Designing an antibody against a YciI-like protein

The target is a YciI-like protein from Pseudomonas chlororaphis, possibly a single domain of it. The binder is an antibody Fv, made of VH and VL.

Target sequence: MLYAVHCFAEHFPNAFAEPRFGEHRAYWDASVCTLMSSQLFAADGVTLVGSFFVMRAQSLEQVRAFSLNDPFNKANLWKHIEVNPINVRVVNL

Starting design: VH: EVKLEESGGGLVQAGGSMKLSCVASGFTFSDHYMNWVRQSPEKGLEWVAEILIKSVNYATHYAESVKGRFSISRDDSRSTVYLQMNNLRAEDTGIYYCTREDIDWGPAFDYWGQGTSVTVSS VL: DIVLTQSPASLAVSPGQRATISCRPSESLENYWGNYANWFQQKPGQPPKLLIYAASKLHSGVPARFTGSGSGTDFSLNIHPMEEDDIAMYFCQQSYSEPVTFGGGTKLEIK

This is the structural model for those sequences.
């Protein structure tokens, strides 16, 4: 099953100044289960507001376990999180 | 069986240095974040330091009270975590535990070693 | 830093009866993923042992007479029926935000 993982931080654009930002990126980039890793921008297209992932997992419980070990989550840096199972119909990149 | 065994504690004078070791067995050591937690009668249980894993460049985090004085490291080939303690103070006296973070349920210290005693004399 | 206030500081309970220990954090421990409250048991001369994680989930090998409950800023550990083997110190701990912090402990004794 694939899961969309939408994470939104309250205090962007300060995310680049956060000491754990590099740890956060490395954490998701290192997993073979991370099928897509992307930055979320505000409507201006330049203000960083969060992260969006597509993750392969057997269950929402596995997504939770992986997310709980993310350095950003361990530091409680997310304002909002939303996770949904998804059915990917088309990919054009 | 998960086991953690600390060593290297003892008596040291204030301003001195000491290095603790913790040897792990019974699990895939390299998959787990590792921590040091200390305990004293006056301050109770107090988190000291954390070291992450290779995929996040062995990033380290410290309690404010020890930052700049203590250094956590690990050797995955020996399944060992270390704590280098410099410029020791009387308030660093306590029992030092090596702990494993759970990977399935987030930041819970699911296994602890027996502890090693550190006494800092003034 | 999140301060965890445990009550009572000590408690004496007869075997077979119910023991209840409270933990009140200075701020909420709840987010999207749940409640970041853990409970530990420590017997004299031993390290802490994990009992309950995520407020209410039982760690492997822990007897079912241990029950964790609560959310947000109000958590409790319940032991029923009380056994002599349960004489120990009990600590709550938060993993919601760094630095992780512990409660001051509750001493549980046989009445």
């Amino acid at each position: 099953m694939l899961y969309a993982v939408h994470c939104f931080a309250e205090h962007f654009p300060n995310a680049f100044a956060e000491p754990r930002f590099g740890e956060h990126r490395a954490y998701w980039d290192a997993s073979v289960c991370t099928l897509m890793s992307s930055q979320l921008f505000a409507a201006d297209g330049v203000t960083l507001v969060g992260s969006f992932f597509v993750m392969r997992a057997q269950s929402l419980e596995q997504v939770r376990a992986f997310s709980l070990n993310d350095p950003f989550n361990k530091a409680n840096l997310w304002k909002h999180i939303e996770v949904n199972p998804i059915n990917v119909r088309v990919v054009n990149l | 069986e998960v086991k953690l065994e600390e060593s290297g504690g003892g008596l040291v004078q204030a301003g001195g240095s000491m290095k603790l070791s913790c040897v792990a067995s019974g699990f895939t050591f390299s998959d787990h974040y590792m921590n040091w937690v200390r305990q004293s009668p006056e301050k109770g249980l107090e988190w000291v330091a954390e070291i992450l894993i290779k995929s996040v460049n062995y990033a380290t985090h410290y309690a404010e009270s020890v930052k700049g004085r203590f250094s956590i490291s690990r050797d995955d080939s020996r399944s060992t975590v270390y704590l280098q303690m410099n410029n020791l103070r009387a308030e660093d006296t306590g029992i030092y535990y090596c702990t494993r973070e759970d990977i399935d349920w987030g930041p819970a210290f699911d296994y602890w070693g027996q502890g090693t005693s550190v006494t800092v004399s003034s | 830093d999140i301060v965890l206030t445990q009550s009572p500081a000590s408690l004496a309970v007869s075997p077979g009866q119910r023991a209840t220990i409270s933990c009140r954090p200075s701020e909420s421990l709840e987010n999207y993923w749940g409640n970041y409250a853990n409970w530990f048991q420590q017997k004299p001369g031993q390290p802490p042992k994990l009992l309950i994680y995520a407020a209410s989930k039982l760690h492997s090998g822990v007897p079912a007479r241990f029950t964790g409950s609560g959310s947000g800023t109000d958590f409790s550990l319940n032991i029923h029926p009380m056994e002599e083997d349960d004489i120990a110190m009990y600590f709550c701990q938060q993993s919601y935000s760094e630095p992780v912090t512990f409660g001051g402990g509750t001493k549980l004794e046989i009445k």

The site spans helical stretches around Arg20 to Ala30 and Arg64 to Ala75, a loop containing Asn76, and a strand from Lys79 to Val83. Numbering is sequential along each chain. Antibody residues are marked VH or VL, and unmarked ones are the target's.

All complexes here are computer models, so structures and binding outcomes are predictions, not measurements. Each design is compared with the parent sequence, the best one so far.

1. VL Tyr32, in CDR-L1, rests on Ile81, Glu82 and Val83 and hydrogen-bonds to the Val83 backbone. True or false: VL Y32R changes binding very little? False; predicted binding deteriorates sharply. No reliable pose emerges, but a flexible, charged chain is probably a poor substitute for a ring against this strand.

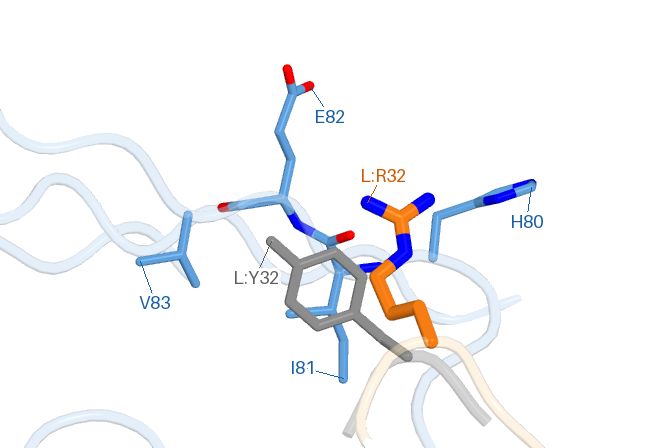
VL Y32R overlaid on the earlier pose near His80 to Val83, with the old side chain gray, the new one orange and target residues blue. Dashes in these pictures mark polar contacts in a single prediction; the text counts only contacts that most of the models share.

2. VH Ala59, in CDR-H2, sits against Glu23. Is there any binding benefit from VH A59N? None; it is a large predicted liability. The complex cannot be modeled with confidence, and one possible reason is too little room for asparagine.

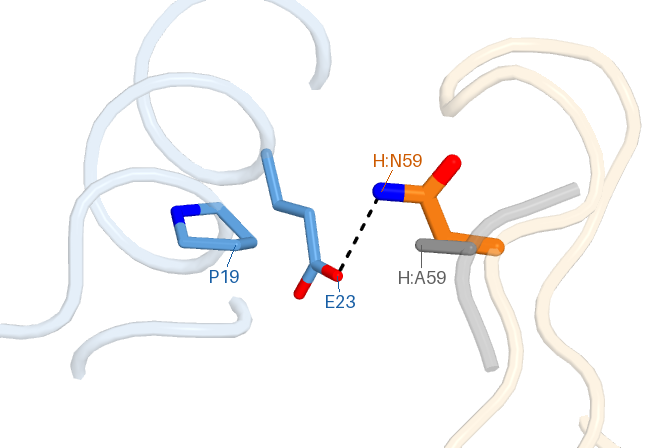
VH A59N beside Pro19 and Glu23.

3. VL Asn31 grazes Asn73 and Asn76, while VL Tyr96, in CDR-L3, packs against and hydrogen-bonds to Asn76. Is VL N31H with VL Y96R expected to enhance or reduce affinity? It is expected to reduce it. Both new residues make only glancing contact. VL Ser97 and VL Glu98 gain contacts, but hydrogen bonds to Asn76, Asn69 and Val83 disappear, which may outweigh them. Neither substitution can be blamed individually.

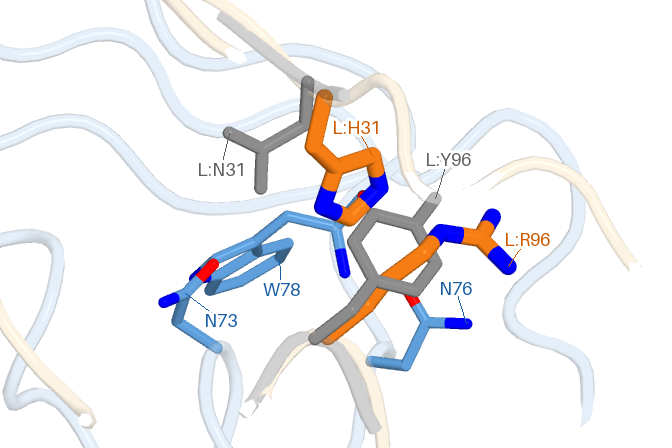
VL N31H and Y96R near Asn73, Asn76 and Trp78.

4. VH Asp102, in CDR-H3, only brushes Asn69. True or false: VH D102S makes little difference? False; predicted binding improves, and this becomes the parent sequence. Serine brushes Asn69 too, so the contacts offer no explanation. Removing a charge from an acidic loop may help.

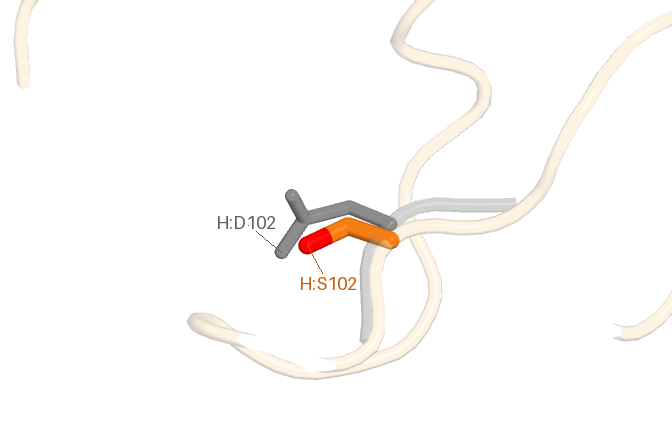
VH D102S, with no target residue close enough to show.

5. VH Ser55 grazes Ala26 and Ala30, VH Glu101 forms a salt bridge with Lys74, and VL Tyr96 still holds Asn76. Does binding gain from combining VH S55A, VH E101T and VL Y96K? Yes, there is a predicted benefit, and all three carry forward. The new side chains touch the target only lightly, and the salt bridge goes. VH Ser102 gains a backbone hydrogen bond to Asn69, while VL Tyr32 trades Glu82 and its Val83 hydrogen bond for His80. This resettling may matter, but no single substitution can take the credit.

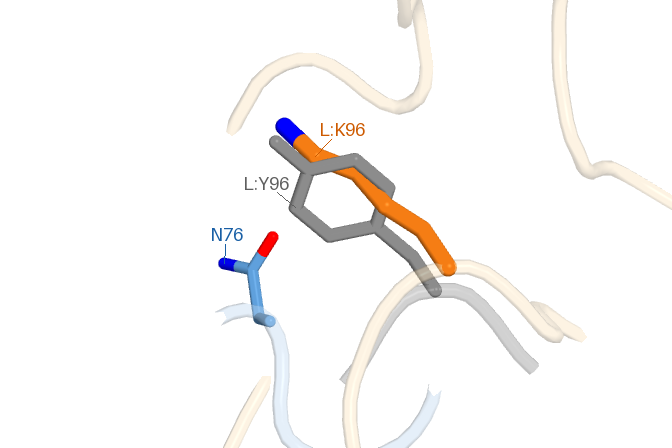
VL Y96K beside Asn76.

6. VH Ala59 meets Glu23, the VH Ser102 backbone bonds to Asn69, and VH Gly106 skims Ala65, Leu68 and Asn69. Should VH A59G, S102K and G106K together raise or lower affinity? They are expected to lower it greatly, and no dependable pose is found. Two long lysines may crowd CDR-H3 against the helix, though the glycine could also contribute.

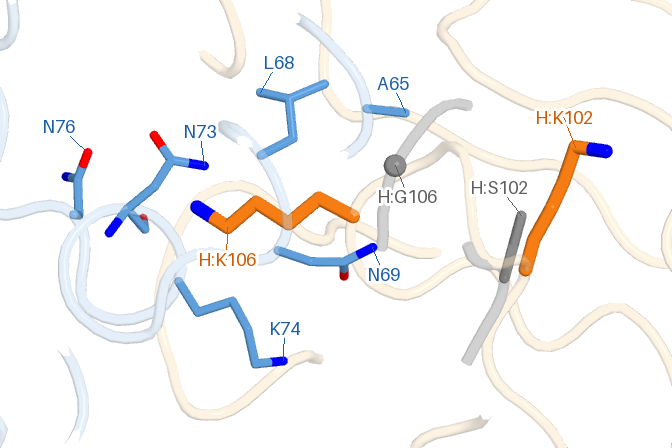
VH S102K and G106K overlaid on the earlier pose near Ala65, Leu68, Asn69 and Lys74.

7. VH Tyr33, in CDR-H1, packs against Asn69 and Lys74 and hydrogen-bonds to the Asn69 backbone. True or false: VH Y33W leaves binding about the same? False; predicted binding weakens. Tryptophan lies against Pro71 and Lys74, but lacks the hydroxyl that probably anchors tyrosine to Asn69. VL Glu98 also loses its salt bridge with Lys74, although VL Tyr32 gains a hydrogen bond to the Trp78 backbone.

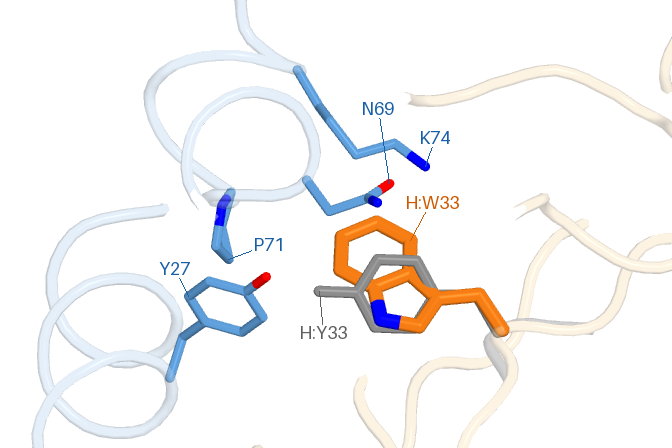
VH Y33W among Tyr27, Asn69, Pro71 and Lys74.

8. VL Tyr32 now lies against Asn73, His80 and Ile81, with a hydrogen bond to Asn73. Any benefit from VL Y32L? None; the models make it a liability. Leucine keeps His80 and Ile81 but loses Asn73, presumably for want of reach and a polar tip. A new hydrogen bond from VL Ser97 to Asn76 does not appear to compensate.

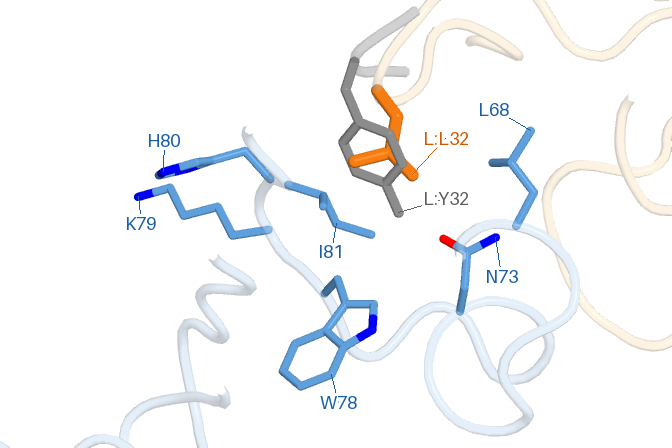
VL Y32L near Asn73, His80 and Ile81.

9. Neither VH Asp31, in CDR-H1, nor VL Ser95, in CDR-L3, makes steady contact with the target. Is VH D31N with VL S95V expected to enhance or reduce affinity? It is expected to enhance it, and both join the parent sequence. The new residues make no steady contact either, so any effect of charge or loop shape is conjecture.

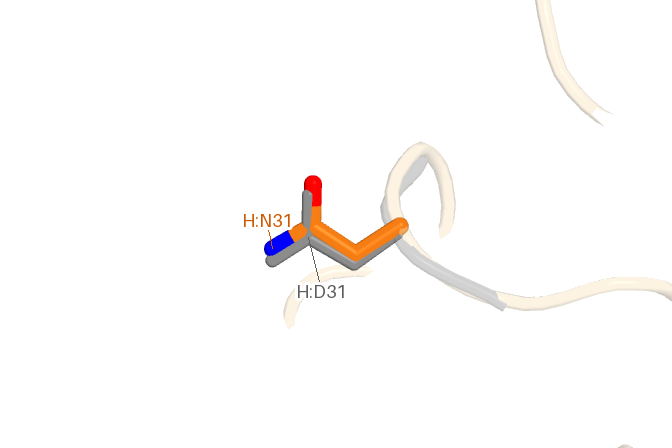
VH D31N, with no target residue near enough to draw.

10. VL Trp33, in CDR-L1, covers Arg64, Ser67, Leu68, Ile81 and Val83. True or false: VL W33L hardly affects binding? False; predicted binding declines. Leucine keeps only Leu68 and Ile81, and VL Tyr32 lets go of Asn73, though VL Lys57 gains a salt bridge with Glu61. The broad indole ring seems better suited to spanning helix and strand.

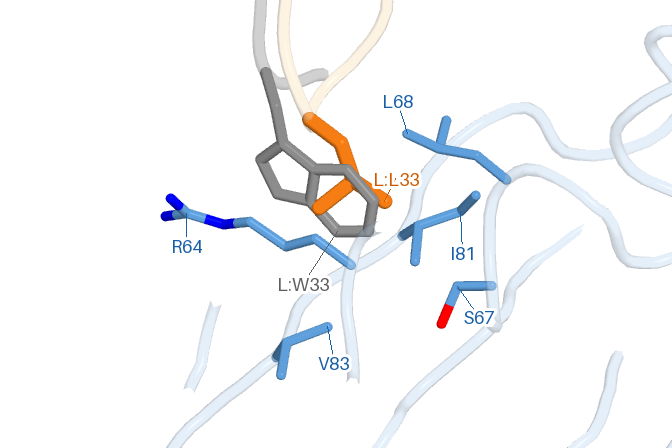
VL W33L among Arg64, Ser67, Leu68, Ile81 and Val83.

11. VH Tyr33 bonds to the Asn69 backbone, and VL Tyr32 bonds to Asn73 while also touching Leu68, His80 and Ile81. Is anything gained from VH Y33L with VL Y32H? No; the predicted loss is large, with no trustworthy pose. Removing both tyrosines plausibly loosens the grip of both chains, but their shares cannot be separated.

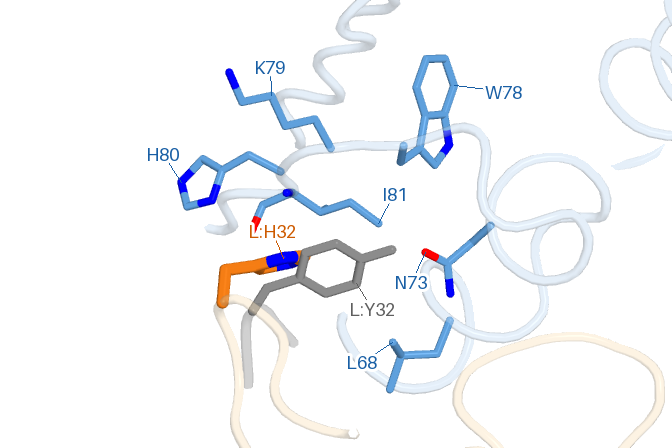
VL Y32H near Leu68, Asn73, His80 and Ile81.

12. VH Tyr33 still holds Asn69 and Lys74. In the current parent sequence, should VH Y33W raise or lower affinity? It is expected to lower it greatly. Tryptophan reaches Tyr27, Pro71 and Lys74, but the Asn69 hydrogen bond and the salt bridge from VL Glu98 to Lys74 vanish again. VL Ser97 also leaves Asn76. The larger ring seems to disturb the surrounding polar contacts.

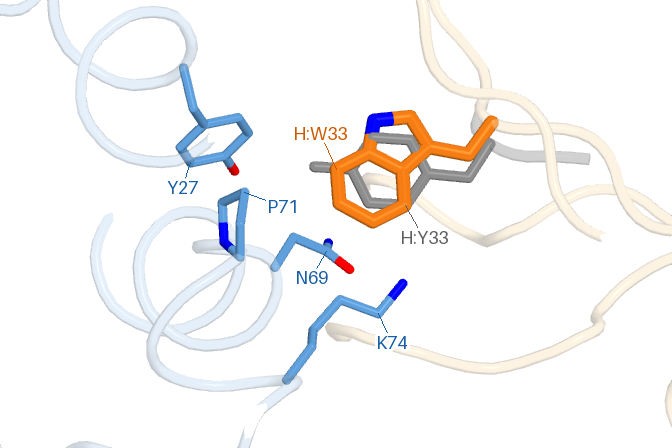
VH Y33W beside Tyr27, Asn69, Pro71 and Lys74.

13. VL Tyr32 links Leu68 and Asn73 with His80 and Ile81. True or false: VL Y32S changes binding very little? False; predicted binding worsens. Serine hydrogen-bonds to His80 and VL Lys96 settles against Asn76, but the ring's packing and the Asn73 bond are gone. A hydroxyl on so short a side chain is apparently not enough.

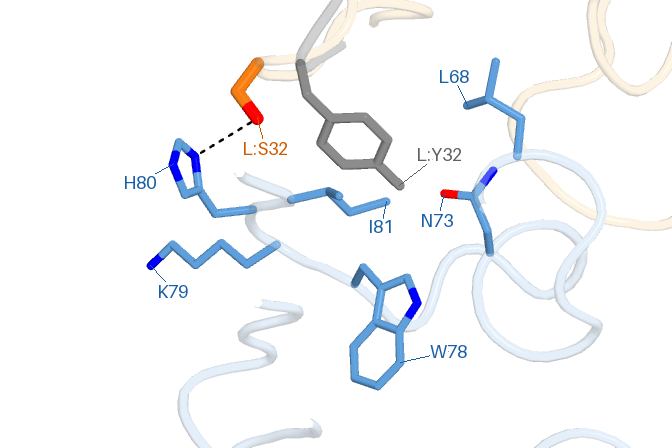
VL Y32S near Leu68, Asn73, His80 and Ile81.

14. VH Tyr33 holds Asn69 and Lys74, while VL Tyr32 and VL Trp33 cover the surface around Leu68 and Ile81. Any benefit from VH Y33W, VL Y32G and VL W33L together? None; they are a severe predicted liability. The VH tryptophan again misses Asn69, the glycine merely skims His80 and Ile81, and the leucine loses Ser67 while keeping its other neighbors. Losses on both chains probably add up.

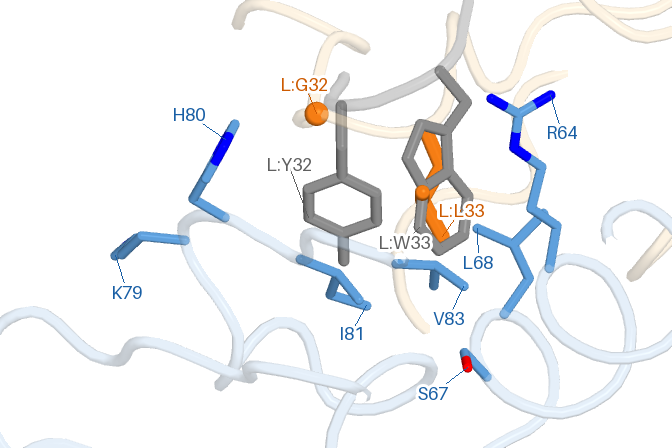
VL Y32G and W33L near Arg64, Leu68, His80, Ile81 and Val83.

15. VL Tyr32 reaches Asn73 and His80, and VL Trp33 stretches from Arg64 to Val83. With VH Tyr33 left in place, are VL Y32G and W33L expected to enhance or reduce affinity? They are expected to reduce it, though less than in design 14, which again implicates VH Y33W. The new residues sit much as they do there. VL Asn31 gains a backbone hydrogen bond with Ile81, apparently too little to replace two aromatic side chains.

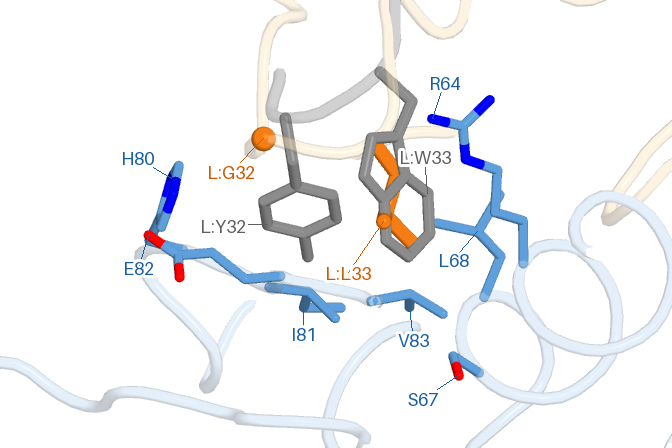
VL Y32G and W33L beside Arg64, Ser67, Leu68 and His80 to Val83.

16. VL Tyr32 packs against Leu68, Asn73, His80 and Ile81 and bonds to Asn73. True or false: VL Y32D has little effect? False; predicted binding falls steeply. Yet aspartate hydrogen-bonds to His80 and the Ile81 backbone, VL Tyr36 bonds to Asn73, and VL Lys96 bonds to Asn76. These gains probably cannot pay for losing the ring and partly burying a charge beside Ile81.

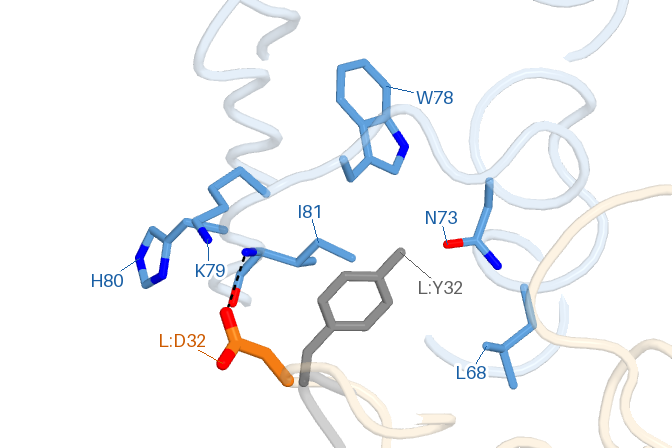
VL Y32D near Leu68, Asn73, His80 and Ile81.

17. VH Tyr33 holds Asn69 and Lys74, VH Glu50 in CDR-H2 forms a salt bridge with Lys74, and VL Lys96 grazes Asn73, Lys74 and Asn76. Does binding benefit from VH Y33R, VH E50R and VL K96S? No; the predicted penalty is large, and no convincing pose forms. Two arginines facing Lys74 would likely turn attraction into repulsion, though no substitution is isolated here.

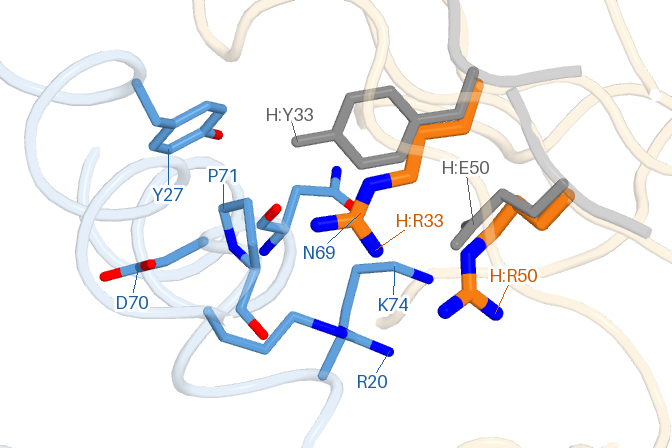
VH Y33R and E50R overlaid on the earlier pose near Asn69, Pro71 and Lys74.

The best overall is design 9, which carries VH D31N, S55A, E101T and D102S with VL S95V and Y96K. It is predicted to bind far better than the starting design, and its modeled interface is moderately confident.

Final design: VH: EVKLEESGGGLVQAGGSMKLSCVASGFTFSNHYMNWVRQSPEKGLEWVAEILIKAVNYATHYAESVKGRFSISRDDSRSTVYLQMNNLRAEDTGIYYCTRTSIDWGPAFDYWGQGTSVTVSS VL: DIVLTQSPASLAVSPGQRATISCRPSESLENYWGNYANWFQQKPGQPPKLLIYAASKLHSGVPARFTGSGSGTDFSLNIHPMEEDDIAMYFCQQVKSEPVTFGGGTKLEIK

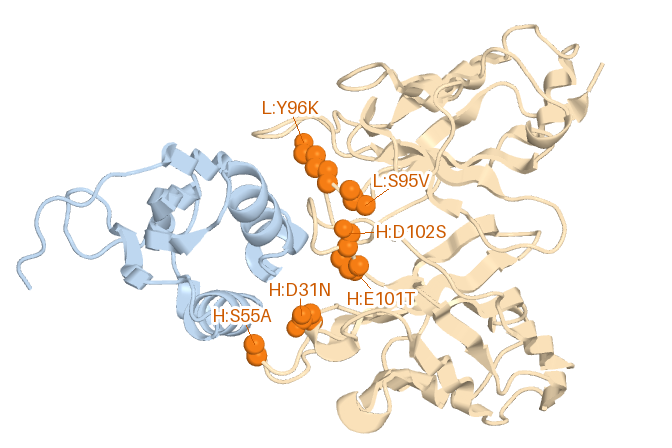
The final complex, with the target pale blue, the antibody pale orange and side chains that differ from the start as orange spheres.

What does this target want? The predictions favor three aromatic anchors: VH Tyr33 with its hydrogen bond to the Asn69 backbone, VL Tyr32 joining Asn73 to His80 and Ile81, and VL Trp33 spread between the Leu68 helix and the strand. Every design that replaces one of them fares worse, even when new hydrogen bonds appear.

Around these, the best model has acidic partners for the target's basic residues: VH Glu50 for Lys74, and VL Glu98 for Lys74 and Arg20. VH Val56 rests on Ala26 and Tyr27, and VH His61 bonds to Arg20 and Glu23, though neither is varied here. The predictions prefer alanine to asparagine at VH 59 and serine to aspartate at VH 102, and every improving design removes an acidic side chain from VH 31, 101 or 102. They argue against putting a charge at VL 32 and, less certainly, against lysines in CDR-H3 or arginines facing Lys74.